# Tuning a minibinder against a DUF424 family protein

The target is a member of the DUF424 protein family, and the binder is a helical minibinder of 89 residues.

Target sequence: MKYMMKVHEVVRYGIREVIVALCDPELVGRTLKEGEVEFFVNPRFYEGELVEEEEAKSWLERATIANFVGENSVELGIKAGLVDPENVKRIGKVAHAQTVLMLE

Starting binder: QKLKKYNLSPEFRKAIRKVMKSESEEEFIKNAKEVLKYLEDDPAAKKFTELLKALEEEKGEDYEKMLIILRELLKGFLNDYLREENANQ

The two are predicted to dock like this:
Amino acid sequence: MKYMMKVHEVVRYGIREVIVALCDPELVGRTLKEGEVEFFVNPRFYEGELVEEEEAKSWLERATIANFVGENSVELGIKAGLVDPENVKRIGKVAHAQTVLMLE
Amino acid sequence: QKLKKYNLSPEFRKAIRKVMKSESEEEFIKNAKEVLKYLEDDPAAKKFTELLKALEEEKGEDYEKMLIILRELLKGFLNDYLREENANQ
Repeated sequence: MKYMMKVHEVVRYGIREVIVALCDPELVGRTLKEGEVEFFVNPRFYEGELVEEEEAKSWLERATIANFVGENSVELGIKAGLVDPENVKRIGKVAHAQTVLMLE
Repeated sequence: QKLKKYNLSPEFRKAIRKVMKSESEEEFIKNAKEVLKYLEDDPAAKKFTELLKALEEEKGEDYEKMLIILRELLKGFLNDYLREENANQ
């Protein structure tokens, strides 16, 4: 199983964030719709490297914010203990979750 | 931990939708500032306020990268509020 993973680091202006965007590869670049809400799976945020589960978990351990799109990516977030299944939301049929992690 | 479902007034809900529907950078920043006023007491939302302030101070090539980061993170955060509201009907 491969995941699309992009890591964003913001270490400026008194901010220290490590953001891991994890996405099912086939969803990158799609616009998801539900009612009047549109959610663009923006490649500039989500498109980085294809990784296996082990590497994704390694980065998730260092994340201050994790964002998951797609059933497989969200399931990995659940498996890693970062996503409560009750907090998984749907955009149409696509699973999405985001977790803000307390590092201190 | 359960998502926060408080204060889903018609005005707050409209502010969230404006962020989600924003098409331009200018429109997004305006709408983001407005929605964050409803979330001043949310510790998780504080990160987005700080990122927005950092974005406004950024004068270099990182501006677009930071804008994308803020936009996608805020959309993900706000999506939970809209979905939680629907689940309680």

The site consists mostly of target strands, which present hydrophobic side chains (V10, I19, V37, I65, I91) beside polar ones (N67, H96, Q98). The target's R12, E17, E34, R44 and K89 add charge. The binder meets this surface with its fourth and fifth helices.

Every structure here is predicted, and every binding outcome is inferred from those predictions, never measured. Each mutant is compared with its parent, the best design so far.

## 1. E50N/L51V/E58P

The mutant E50N/L51V/E58P underperforms the starting design in silico and is dropped. Binder L51 rests against target V10 and I15, which the shorter valine fails to hold. Proline at 58 gives up a salt bridge to target R12 and a hydrogen bond to target Y13, while N50 still meets target I15. Either loss could explain the result.

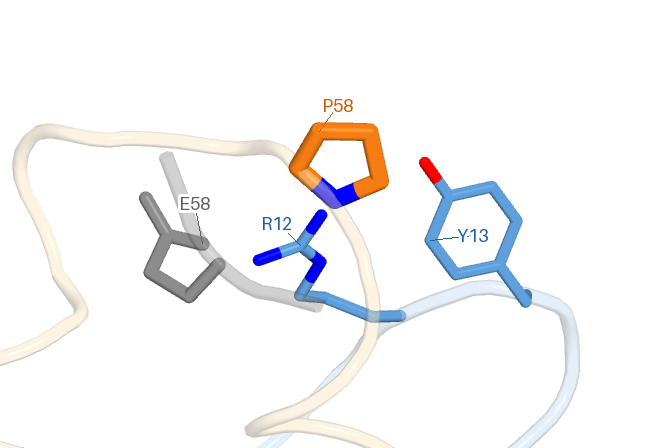
E58P beside target R12 and Y13, with the old side chain gray, the new one orange and target residues blue. In every panel, a dashed line is a polar contact in that particular model; some don't hold up in repeat predictions, and the text doesn't count them.

## 2. G76S

With G76S, predicted binding is stronger. Glycine, having no side chain, only grazes target N67, H96 and Q98. Serine hydrogen-bonds to the first two and sits against the third, so its small hydroxyl probably satisfies a polar patch that was going unused. Binder E72 also gains a hydrogen bond to target N42. This mutant becomes the parent.

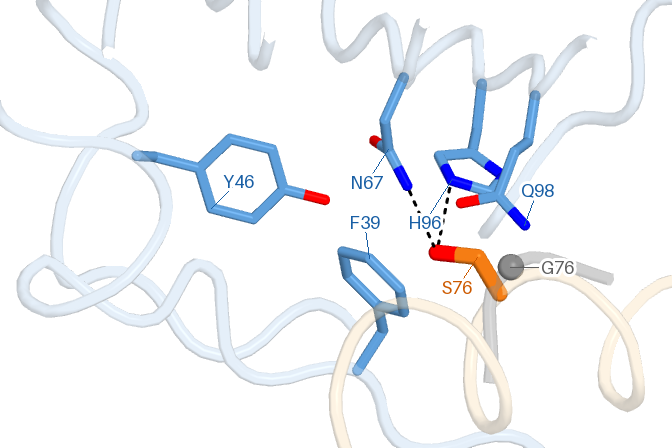
G76S among target F39, Y46, N67, H96 and Q98.

## 3. E50S

E50S leaves the modelled interaction about as strong as before. Serine removes a negative charge near target E17 but surrenders most of the glutamate's contact with target I15. The effects may cancel, or both may be minor. The parent keeps E50.

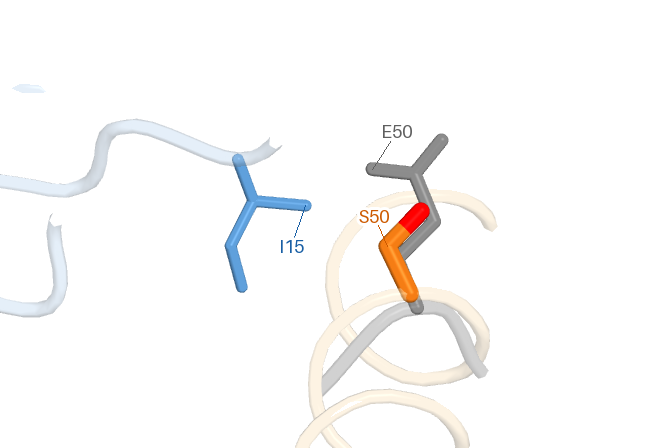
E50S next to target I15.

## 4. K2P

By the model, K2P is about as likely to bind as the parent. Neither lysine nor proline makes lasting contact with the target from this spot in the binder's first helix, which fits the neutral result. The substitution is not kept.

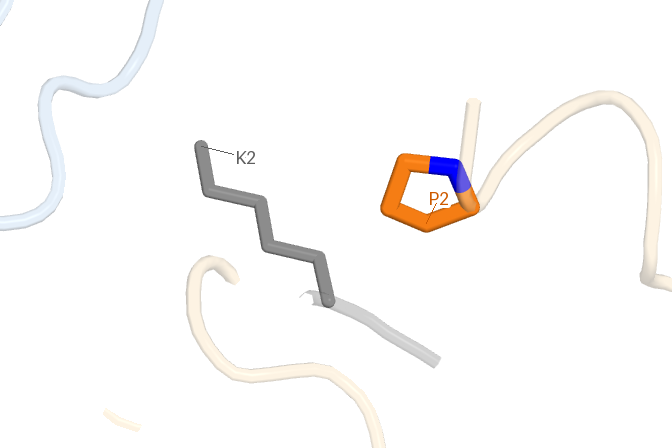
K2P, with the old binder overlaid on the new pose and no target residue near enough to draw.

## 5. L73Q/K75I/N79F

Predicted binding is far weaker for L73Q/K75I/N79F, so the parent stays. Binder L73 nestles against target I19, F45 and I65; glutamine trades that packing for hydrogen bonds to target N67 and Q98, and binder S76 loses its own bond to N67. Isoleucine at 75 abandons target F39 and the F40 backbone, while F79 picks up target V37 and I91.

Putting a polar amide in a hydrophobic cluster is a plausible main cost, although no mutant tests it alone.

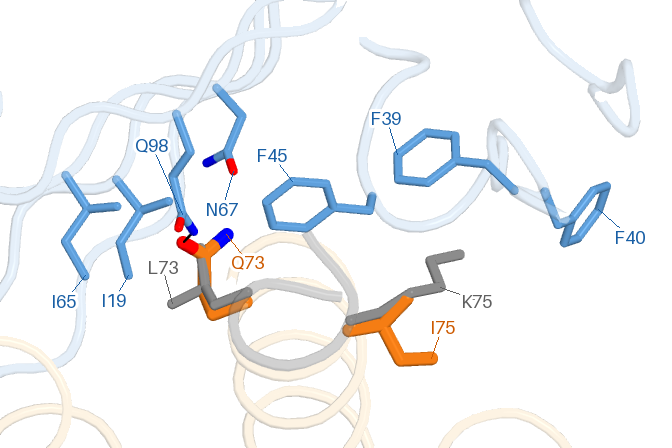
L73Q/K75I with target I19, F39, F40, F45, I65, N67 and Q98.

## 6. R83L

R83L outperforms the parent in silico. Arginine forms a salt bridge with target E34 and a hydrogen bond to the backbone of target R90. Leucine instead settles among target E34, V37, K89 and I91, and neighbouring binder L82 now reaches V37 too. Covering this nonpolar surface seems worth more than polar bonds that must compete with water. The parent now carries G76S/R83L.

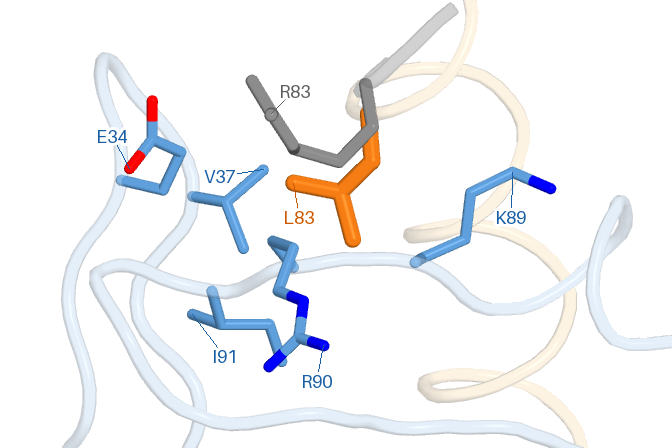
R83L amid target E34, V37, K89, R90 and I91.

## 7. L83A

The modelled interaction gets weaker with L83A. Alanine still touches target K89 but falls short of E34, V37 and I91. This suggests that the position needs nonpolar bulk to span the patch, and leucine stays.

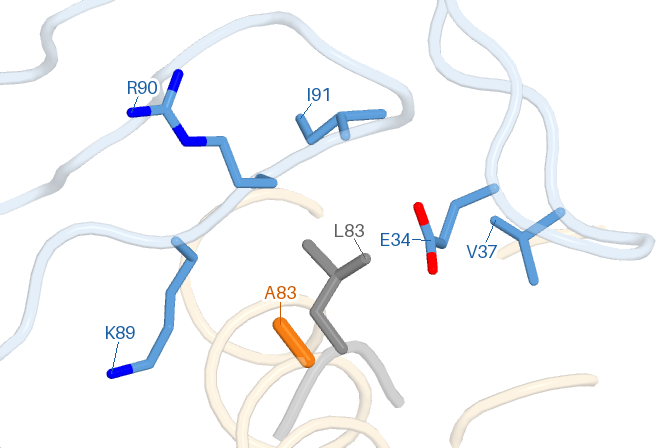
L83A facing target E34, V37, K89, R90 and I91.

## 8. L82Y

L82Y makes the design less likely to bind, by the model. Tyrosine keeps leucine's contacts with target E36 and V37 and adds a hydrogen bond to E36, so the local contacts do not explain the decline. The cost may lie farther away, where binder E72 lets go of target N42 and binder K47 loses a hydrogen bond to the target L101 backbone. L82 is retained.

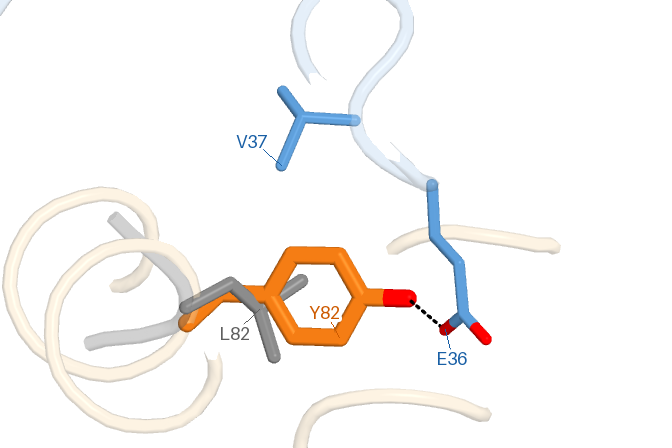
L82Y alongside target E36 and V37.

## 9. A54N/I69T/L82K

In silico, A54N/I69T/L82K underperforms and is set aside. Binder position 54 shifts from target Y13 to R12, position 69 shifts from target H8 to I19, and K82 keeps target V37 but loses E36. Binder L51 also slips off target V10. Each substitution makes a nonpolar contact residue more polar, which may be the shared problem, but their effects cannot be separated.

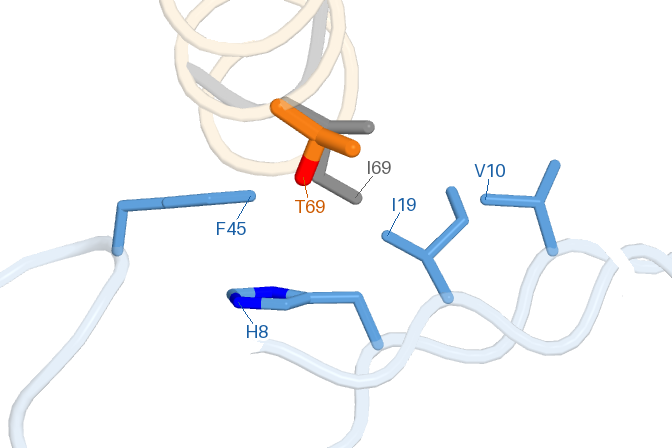
I69T near target H8, V10, I19 and F45.

## 10. K2Q

Predicted binding is essentially unchanged by K2Q. The lysine only brushes target N87, and glutamine finds no steady partner. As with proline, there appears to be little at stake here, and the parent keeps K2.

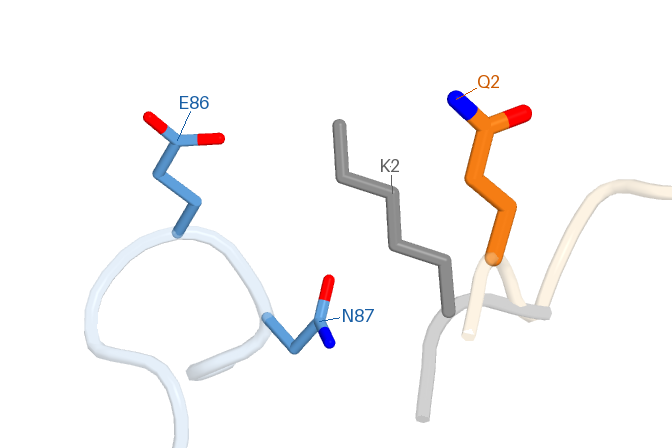
K2Q with target E86 and N87.

## 11. Q1I/N79M/L83Q

For Q1I/N79M/L83Q, the modelled interaction gets weaker. Glutamine at 83 hydrogen-bonds to the target R90 backbone, as arginine does, but sheds leucine's packing against target E34, V37 and I91. Binder position 79 moves from target V37 to F39 and I91, and position 1 has little contact either way. The lost packing at 83 is a likely cause, consistent with L83A, though it is not isolated here. None of the substitutions is kept.

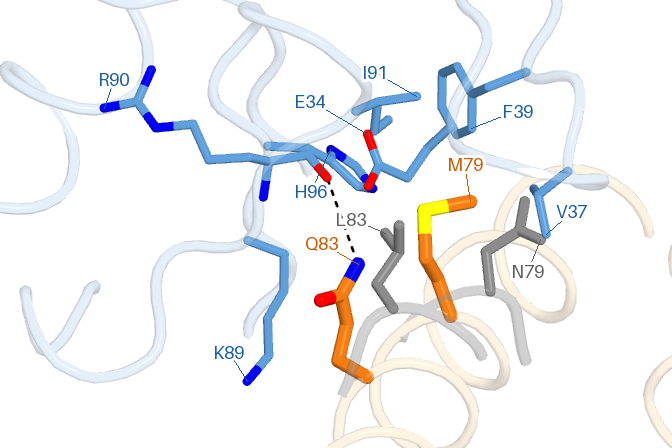
N79M/L83Q among target E34, V37, F39, K89, R90, I91 and H96.

## 12. E57K/L83I/N86M

E57K/L83I/N86M is more likely to bind than the parent, by the model. Methionine at 86 lies against target E34, which asparagine hardly reaches. Isoleucine keeps position 83 hydrophobic, holding target V37 and K89 while giving up E34 and I91. Binder K57 leans on target Y13, as the glutamate does.

I83 and M86 may share the patch more effectively, but the gain can only be credited to the set. All three substitutions join G76S in the new parent.

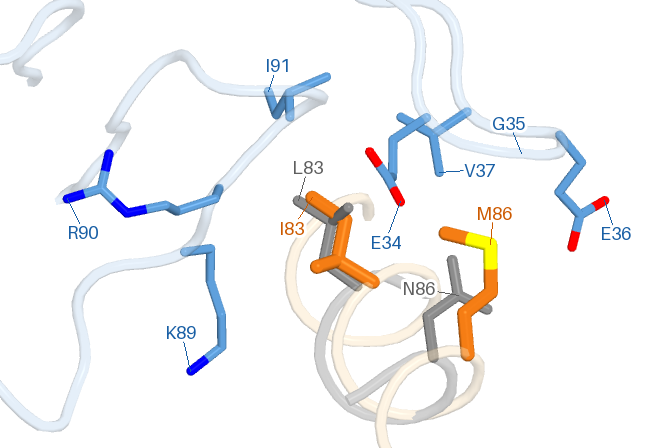
L83I/N86M beside target E34, G35, E36, V37, K89, R90 and I91.

## 13. D80L

D80L weakens predicted binding and is discarded. Both side chains touch target K89, but only aspartate complements its positive charge. Binder I83 also loses contact with target V37. Either change could contribute, and the extra hydrophobic surface apparently does not compensate.

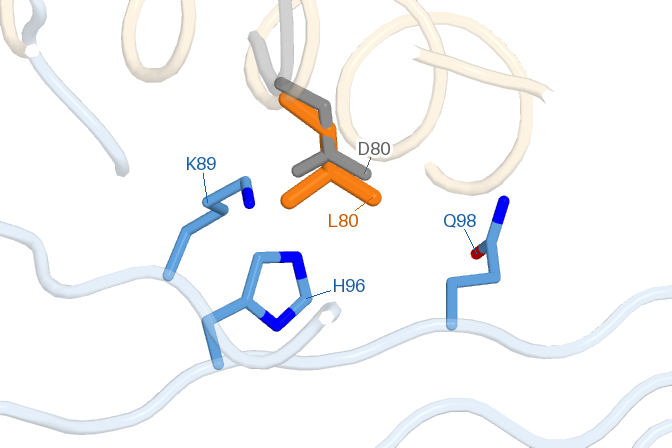
D80L near target K89, H96 and Q98.

## 14. A54S/F77Y/D80L

The combination A54S/F77Y/D80L underperforms in silico, leaving the parent in place. The contacts explain little: S54 still meets target Y13, Y77 stays at the fringe of target Q98, and L80 touches target K89, although binder E58 stops packing against Y13. Because D80L is unfavourable alone, it may account for this result too.

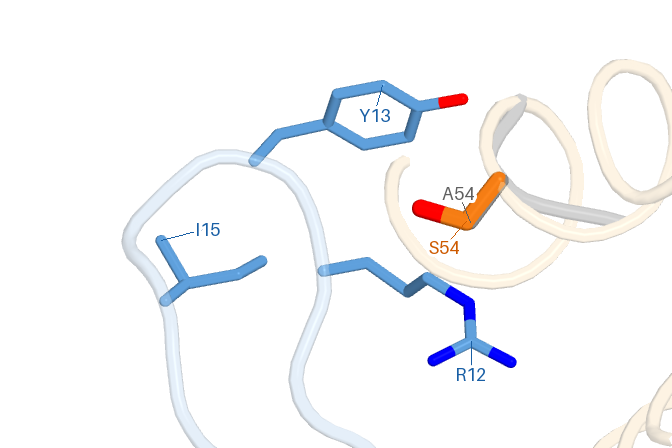
A54S next to target R12, Y13 and I15.

## 15. N79T

N79T performs on a par with the parent in silico. Asparagine only skims target V37, E38 and F39, whereas threonine sits against F39 and I91. Meanwhile, binder I69 loses target I19, perhaps offsetting the gain. N79 stays.

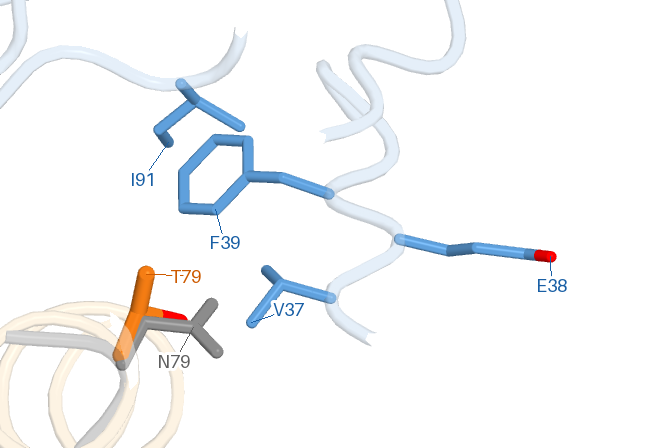
N79T with target V37, E38, F39 and I91.

## 16. L51M/K65D/I68F

With L51M/K65D/I68F, the modelled interaction holds roughly steady. Binder M51 adds contact with target E17, D65 forms a salt bridge to target R44, and F68 spreads from R44 onto target N42 and F45. However, binder A54 and K57 leave target Y13, and binder E58 loses its salt bridge to target R12. Gains in one region seem to be paid for in another, and the set is not adopted.

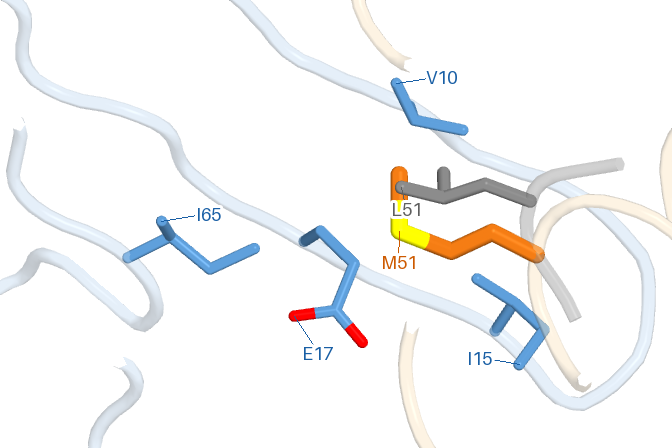
L51M among target V10, I15, E17 and I65.

## What this target wants from a binder

The best design is mutant 12, which carries E57K/G76S/R83I/N86M relative to the start. Its predicted binding is far stronger than the starting design's, and its interface is modelled with confidence.

Final binder: QKLKKYNLSPEFRKAIRKVMKSESEEEFIKNAKEVLKYLEDDPAAKKFTELLKALEKEKGEDYEKMLIILRELLKSFLNDYLIEEMANQ

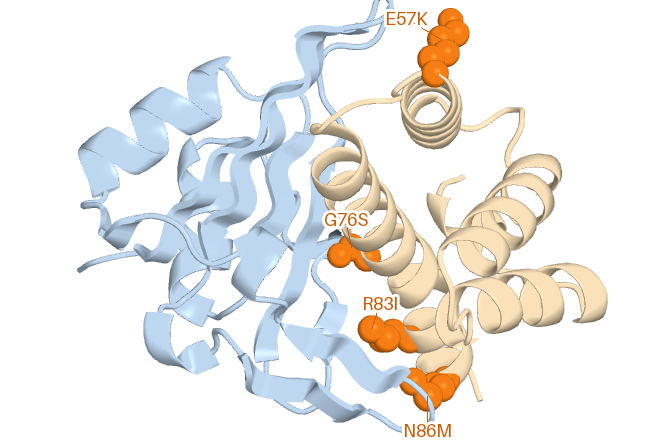
The final complex, with the target pale blue, the binder pale orange and side chains that differ from the start as orange spheres.

The predictions favor a hydrophobic centre with a small polar neighbour: binder L73 against target I19, F45 and I65, and serine at 76 bonding to target N67 and H96. At binder position 83 they favor a bulky aliphatic side chain, leucine or isoleucine, against target V37 and K89. Methionine at 86 may help alongside it.

The modelled interface also retains nonpolar binder residues L51, A54, I69 and L82. Around them, binder K47 pairs with target E17, E58 and D62 with target R12, E64 with target R44, and E84 with target K89.

The predictions argue against alanine or arginine at binder position 83, leucine at 80 and tyrosine at 82. With less certainty, because the evidence comes from combined substitutions, they also discourage polar replacements for L73 and the other nonpolar contacts. The single substitutions tried at binder positions 2, 50 and 79 make little predicted difference.